Client: The target is the IPTL-CTERM protein sorting domain-containing protein from Comamonas serinivorans.

Target sequence: MVALWAGQAMADVVLTAHLAPPTQPWYVNDTHDFAITVTNSGTDPSPAGASVYIAVPLETELVTPLPHGCVARPSALVQYVDCPVPVTAAGASTTLTLPATGLLVYEPPGNGMDLRVITQFSYDNGSGAVQQFPATYIGGPFYIVARPTQPVGTVAPVPTLGGWALGLLGASLAALGLRRKRQAA

Starting nanobody, numbered sequentially along the chain: QVQLQESGGGLVQAGGSLRLSCAASGNFRVILAMGWYRQAPGKEREFVASITRSGRTNYADSVKGRFTISRDNAKNTVYLQMNSLKPEDTAVYYCAVAARLRDSSGISDIYWGQGTQVTVSS

A model of the two together, with the target as the first chain:
Amino acid sequence: MVALWAGQAMADVVLTAHLAPPTQPWYVNDTHDFAITVTNSGTDPSPAGASVYIAVPLETELVTPLPHGCVARPSALVQYVDCPVPVTAAGASTTLTLPATGLLVYEPPGNGMDLRVITQFSYDNGSGAVQQFPATYIGGPFYIVARPTQPVGTVAPVPTLGGWALGLLGASLAALGLRRKRQAA
Amino acid sequence: QVQLQESGGGLVQAGGSLRLSCAASGNFRVILAMGWYRQAPGKEREFVASITRSGRTNYADSVKGRFTISRDNAKNTVYLQMNSLKPEDTAVYYCAVAARLRDSSGISDIYWGQGTQVTVSS
């Protein structure tokens, strides 16, 4: 326990969050995990009753039932959940894994806008009272993408179709291949 | 510019029904969620119902089983069917939209309508 005027600006309990990038690529309608790692860099174990408020982008939707004892806030337009934070020893970490479905393609050209996760902790850091700490954006950019279409060179012949029908299918797939080639250049 | 056009409010007898509508127009890149809040005289604005783009719904406990929220994504319109109305449902009902604008670089914002009066007489 750090005494109040011990003067080190360090609290007995310091909880922070880190988000590993969700597994990429994240195709629309697939479920991937938000793996949120909580680390206690303080000198004491975190208290019972610590909690974290998590908001995820509305381009995603959290899978129900929520794990880890998390409870949705039904009175919000955005997806907020309140999750208990397990007692976490000094220097240790614990991970809250929230599965989510990708609902909308989100891959802006030039990376002008990133999808973000927001966390906000509430706990007693050793002061004797529960505090709500500032909200923090966590994690790097992630994207939700459309599935690639089948490349032209893999389309099997259709024995009864006329040549123009095969040509139309091939032209559509070739257009997607040309886009890939331009991006690689 | 964003516009939320609310309609369907009015005076109704207890036990009656009303259907609220709210059409959103403007420079939205995407509308992620739509919903309704209400404010009775002398009270804070409170959540009523919401619906996400995927169709997931949430309701305040005080309205579950009586109110139904729905949306038409093609028209960017949210509806609130209010059945079995009670005098305590009397309030100004506000449409709310969580969306990203085409010219925004930030996190989605919440846009509010001007409100429509619902009065339930005993």

Consultant: All structures and binding changes discussed here are computed, not measured.

Client: The first candidate changes the nanobody's arginine 53 to tyrosine and serine 105 to glycine. Arg53 rests against target Leu104, while Ser105 grazes target Met113. What happens?

Consultant: Computed binding goes up, making this the running best. Tyr53 keeps the Leu104 contact, and nanobody Arg100 and Ile107 gain target Tyr106 and Ile118, respectively. An aromatic ring may suit leucine better, though either replacement could be responsible.

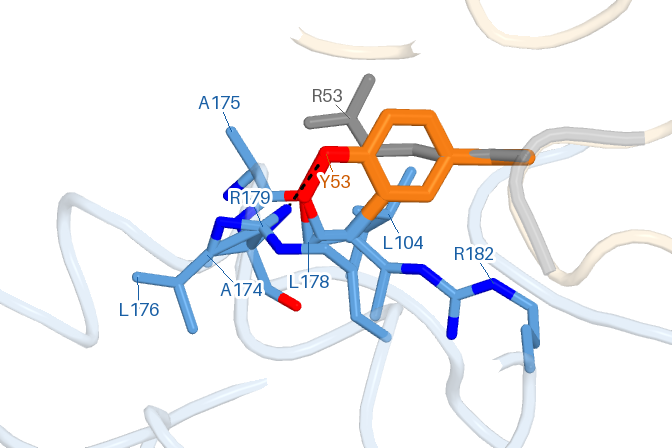
Arginine 53 to tyrosine near target Leu104, with the old side chain gray, the new one orange and target residues blue. Only one of the repeated predictions is pictured each time, with dashes for its possible hydrogen bonds; the text counts only contacts that most of the models share.

Client: What about serine 104 to threonine with isoleucine 107 to phenylalanine? Ser104 makes a backbone hydrogen bond with target Tyr106, and Ile107 touches target Ala55, Val56, Pro57 and Ile118.

Consultant: Predicted affinity holds about level, so neither is kept. Thr104 has no stable contact and Phe107 retains only Ile118, suggesting the lost contacts are dispensable.

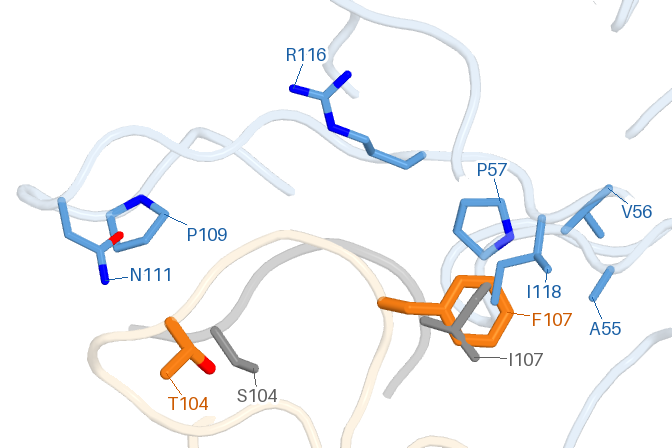
Serine 104 to threonine and isoleucine 107 to phenylalanine, with target Pro57 and Ile118.

Client: And arginine 56 to histidine with alanine 96 to methionine? Arg56 forms a salt bridge with target Glu61, and Ala96 brushes target Leu77.

Consultant: This candidate underperforms badly in silico. No reliable binding arrangement emerges. Shorter, mostly uncharged histidine probably cannot sustain the salt bridge, but methionine might also crowd the interface.

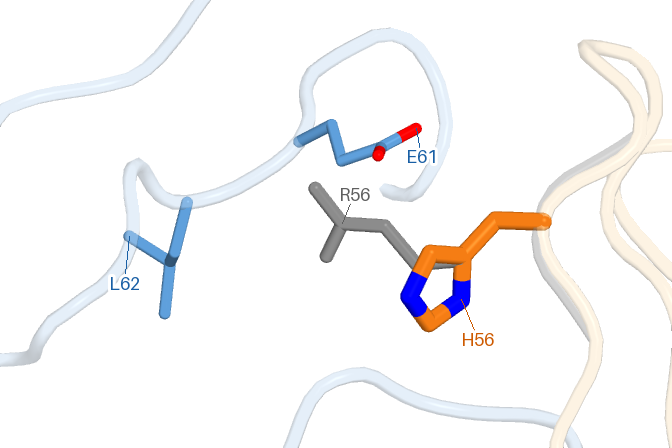
Arginine 56 to histidine, overlaid on the earlier pose beside target Glu61 and Leu62.

Client: Suppose we change arginine 100 to leucine and serine 104 to alanine. Arg100 pairs with target Glu59 and leans on target Tyr106, Ser104's hydrogen-bond partner.

Consultant: Computed binding goes down sharply. The nanobody's placement becomes uncertain. Losing Ser104's bond was tolerated earlier, so I suspect the missing arginine.

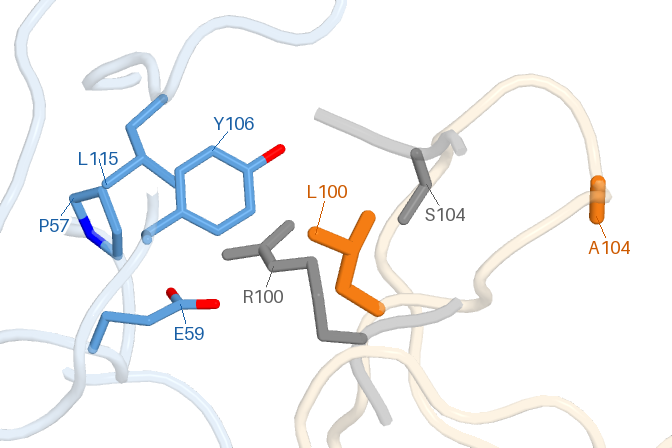
Arginine 100 to leucine and serine 104 to alanine, overlaid on the earlier pose near target Glu59 and Tyr106.

Client: How does glycine 106 to alanine fare? The glycine shares a backbone hydrogen bond with target Asp114.

Consultant: Predicted affinity is essentially unchanged, and glycine stays. Ala106 makes no lasting contact, so that bond seems to contribute little.

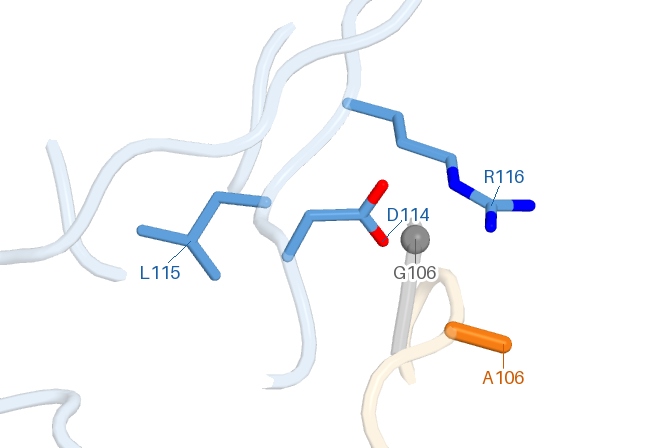
Glycine 106 to alanine, with target Asp114, Leu115 and Arg116.

Client: Take leucine 32 to tyrosine with tyrosine 53 to asparagine. Leu32 lies against target Leu58 and Glu59, and Tyr53 against target Leu104.

Consultant: The pair is predicted to diminish binding greatly. The complex has no dependable pose. Tyrosine may be too bulky at 32, or asparagine too small and polar to cover Leu104.

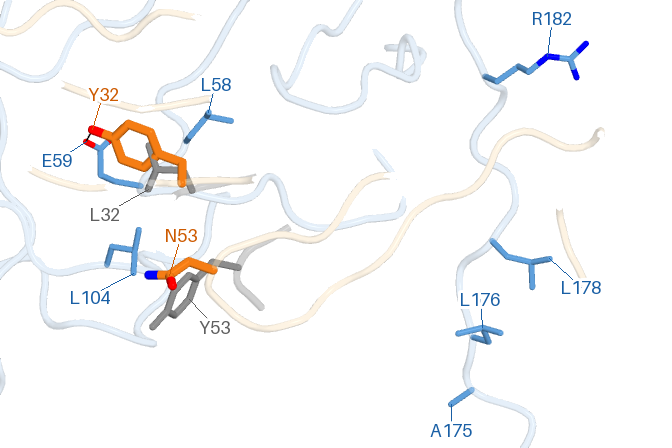
Leucine 32 to tyrosine and tyrosine 53 to asparagine, with target Leu58, Glu59 and Leu104.

Client: What about serine 54 to alanine with arginine 100 to tyrosine? Ser54 hydrogen-bonds to target Glu61 and touches target Leu103, while Arg100 holds its Glu59 salt bridge.

Consultant: Predicted affinity decreases steeply. Neither new residue keeps a consistent contact, the nanobody moves, and its Ile107 leaves target Ile118. Releasing both glutamates at once plausibly explains this.

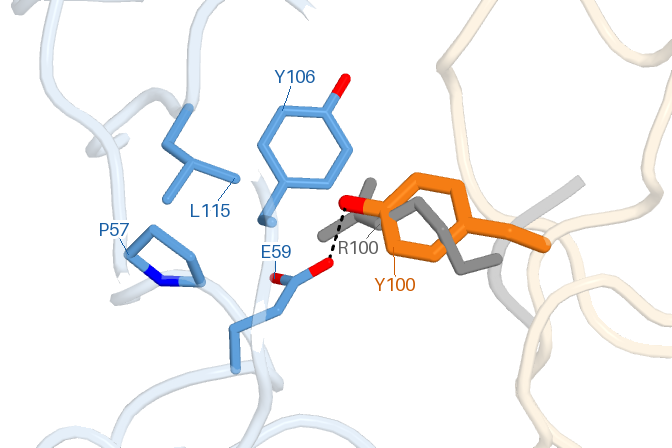
Arginine 100 to tyrosine, with target Glu59 and Tyr106.

Client: And alanine 33 to valine with alanine 98 to phenylalanine? Ala33 sits against target Leu77, and Ala98 lightly touches target Leu58 and Leu77.

Consultant: Computed binding goes down. Both new residues reach Leu58, but the pose changes and nanobody Ile107 loses target Ile118. The added bulk may push the nanobody out of place.

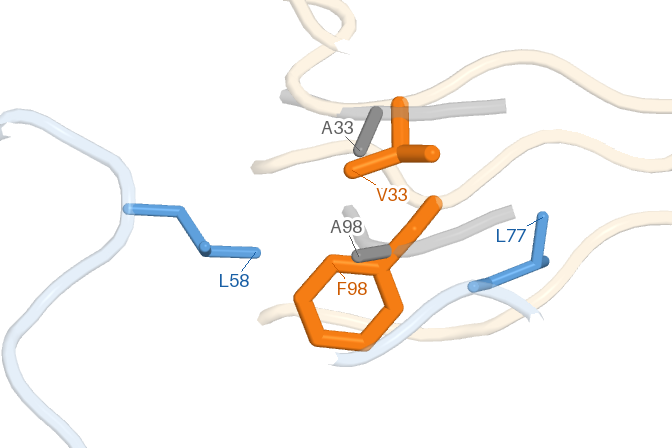
Alanine 33 to valine and alanine 98 to phenylalanine, with target Leu58 and Leu77.

Client: Consider aspartate 103 to glycine with isoleucine 110 to aspartate. Asp103 skims target Met113, and Ile110 rests on target Leu77.

Consultant: This outperforms the running best in silico and takes its place. Asp110 still touches Leu77, while Gly103 makes only faint contacts. As the nanobody resettles, its Ala33 moves from target Leu77 to Leu58, and its Tyr37 and Ser50 hydrogen-bond to the backbone of target Ala76 and Ser75, respectively. Those bonds may explain the gain, though neither replacement is isolated.

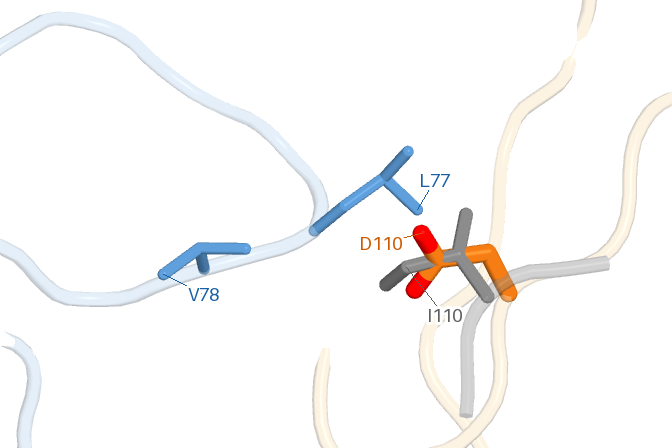
Isoleucine 110 to aspartate, with target Leu77 and Val78.

Client: What does leucine 32 to phenylalanine do alone? The leucine still contacts target Leu58 and Glu59.

Consultant: It is predicted to diminish binding. Phe32 adds target Leu104, but the pose shifts, and nanobody Tyr37 trades its bond to target Ala76 for one to Leu77. The larger ring apparently disturbs the fit elsewhere.

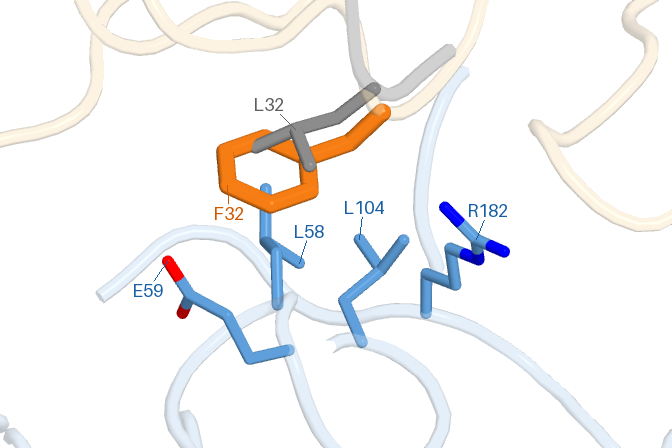
Leucine 32 to phenylalanine, with the old binder overlaid on the new pose near target Leu58, Glu59 and Leu104.

Client: How about glycine 35 to aspartate with arginine 100 to phenylalanine? Gly35 just reaches target Ala76, and Arg100 pairs with target Glu59.

Consultant: Predicted affinity decreases. Asp35 hydrogen-bonds to target Ser75 and the Ala76 backbone, but the nanobody shifts and its Tyr37 loses its own Ala76 bond. Phe100 touches Glu59 without a complementary charge. The new bonds seemingly cannot repay those losses.

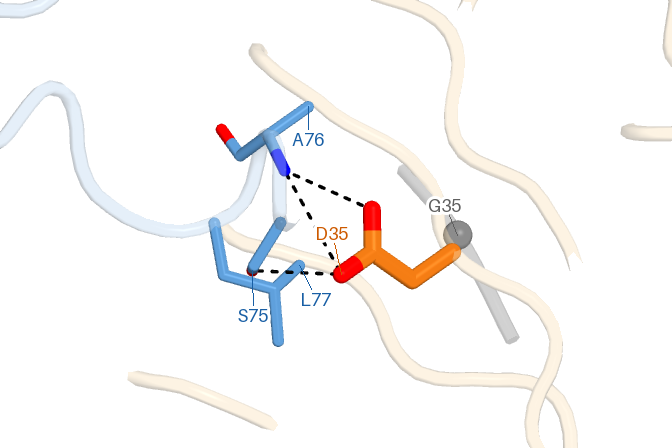
Glycine 35 to aspartate, with target Ser75, Ala76 and Leu77.

Client: Suppose leucine 32 to phenylalanine comes with isoleucine 107 to leucine. Leu32 touches target Leu58 and Glu59, and Ile107 touches target Ile118.

Consultant: The combination underperforms in silico. Leu107 has no stable contact, and the rearrangement resembles that with Phe32 alone, so the ring could account for the decline.

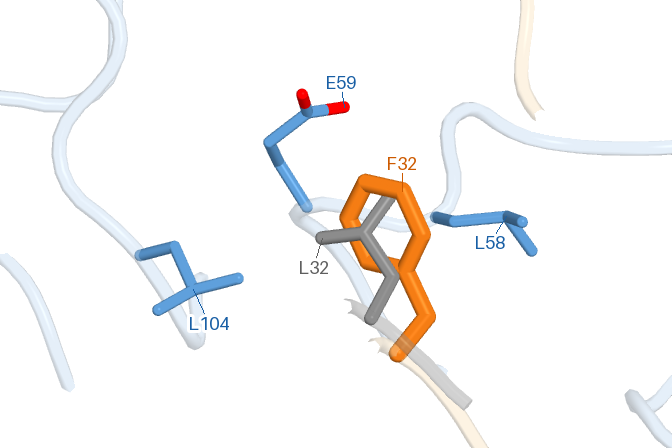
Leucine 32 to phenylalanine, with target Leu58, Glu59 and Leu104.

Client: And arginine 100 to lysine with glycine 105 to phenylalanine? Arg100 bridges to target Glu59, while Gly105 brushes target Tyr106, Met113 and Asp114.

Consultant: Computed binding goes down a long way. Lys100 preserves the salt bridge and Phe105 meets target Pro109, but the pose moves and nanobody Ile107 loses target Ile118. Either charge alone is insufficient at 100, or the loop cannot accommodate a ring at 105.

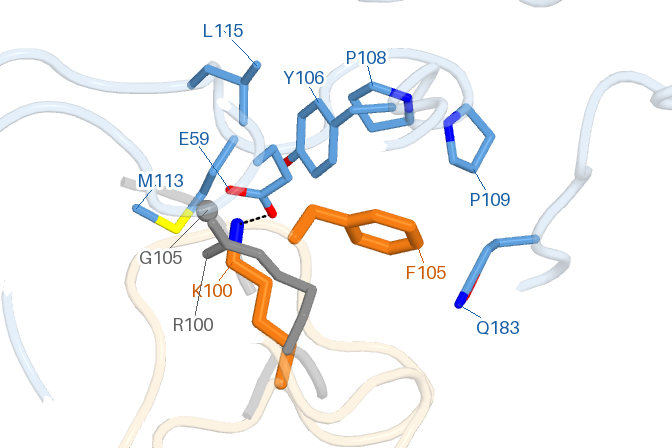
Arginine 100 to lysine and glycine 105 to phenylalanine, with target Glu59, Tyr106 and Pro109.

Client: What about alanine 33 to methionine? The alanine now lies against target Leu58.

Consultant: That is predicted to boost binding, and it becomes the running best. Met33 keeps Leu58 and adds target Ala76. Its flexible, unbranched chain probably fills the space between them without displacing the nanobody.

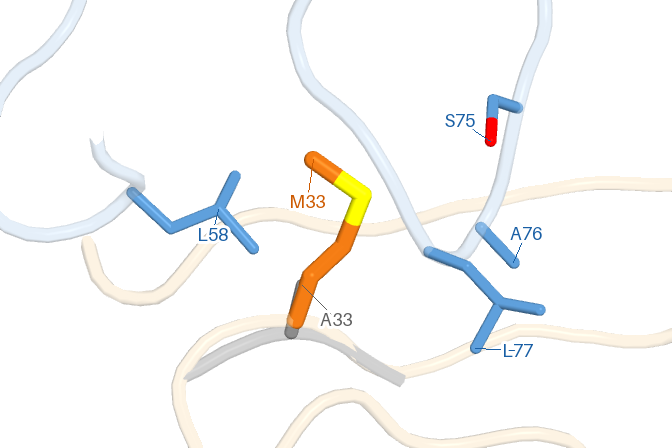
Alanine 33 to methionine, with target Leu58, Ala76 and Leu77.

Client: And methionine 33 to valine, at that position between target Leu58 and Ala76?

Consultant: Predicted affinity decreases markedly. Val33 touches Leu58 and Leu77, the pose shifts, and nanobody Ser50 loses its bond to target Ser75. Since even small alanine does better, branching near the backbone looks like the problem.

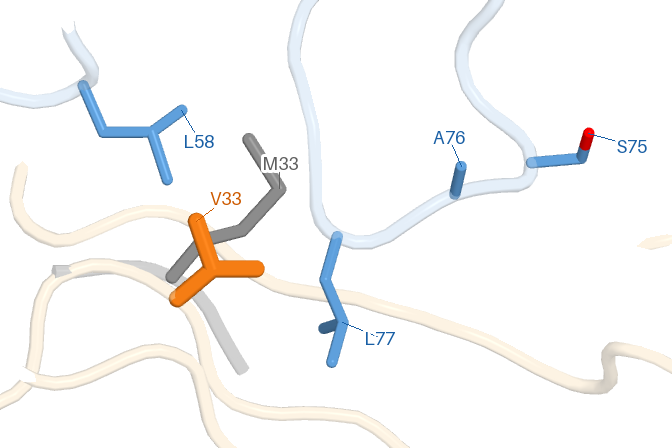
Methionine 33 to valine, with target Leu58, Ala76 and Leu77.

Client: How does serine 50 to glycine fare with aspartate 110 to asparagine? Ser50 bonds to the backbone of target Ser75 and touches Ala76, while Asp110 contacts target Leu77.

Consultant: Computed binding stays about the same, so neither is adopted. Gly50 loses the bond, but nanobody Asn58 gains one to that backbone, perhaps compensating. Asn110 keeps Leu77, suggesting the negative charge is optional.

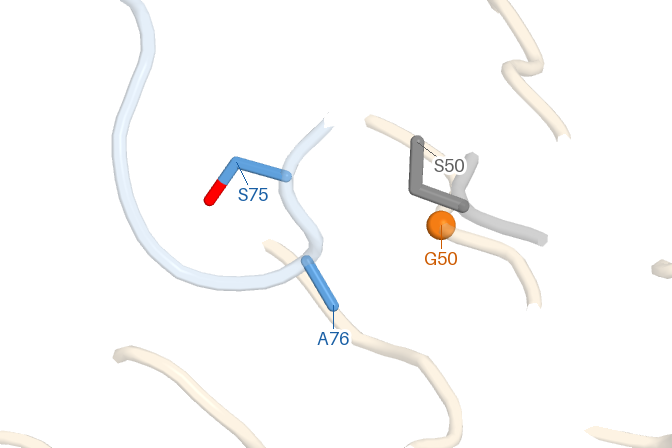
Serine 50 to glycine, with target Ser75 and Ala76.

Client: Which design is best overall?

Consultant: The one carrying Met33, Tyr53, Gly103, Gly105 and Asp110. It far outperforms the start in silico, with a confidently predicted interface.

Its sequence is: QVQLQESGGGLVQAGGSLRLSCAASGNFRVILMMGWYRQAPGKEREFVASITYSGRTNYADSVKGRFTISRDNAKNTVYLQMNSLKPEDTAVYYCAVAARLRGSGGISDDYWGQGTQVTVSS

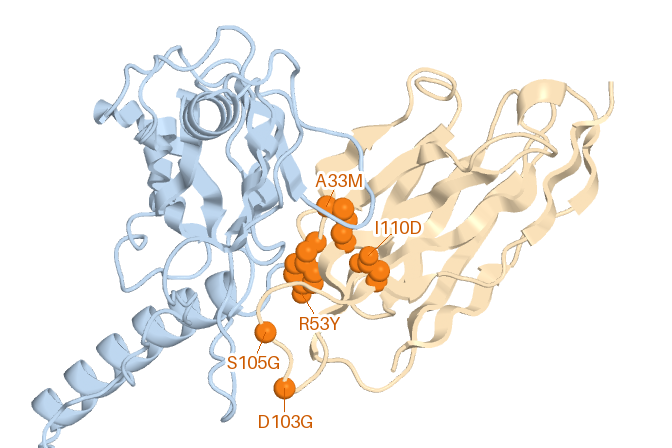
The final complex, with the target pale blue, the nanobody pale orange and side chains that differ from the start as orange spheres.

Client: What does this target want from a binder?

Consultant: The predictions favor positive and hydrogen-bonding partners for its glutamates: nanobody Arg100 for target Glu59, and Arg56, Ser54 and Thr52 for target Glu61. They also favor hydrophobic cover, with nanobody Leu32 and Met33 on target Leu58, Val30 and Tyr53 on target Leu104, and Ile107 on target Ile118. Nanobody Tyr37 and Ser50 hydrogen-bond to the backbone of the target's Ser75–Ala76 loop, though Ser50 appears replaceable, as do the bonds from nanobody positions 104 and 106.

The clearest things to avoid are phenylalanine at nanobody position 32 and valine at 33. Replacing either arginine or adding bulk at 96, 98 or 105 also looks risky, although that evidence comes only from paired replacements. Extra contacts are no guarantee of higher predicted affinity when they disturb the surrounding fit.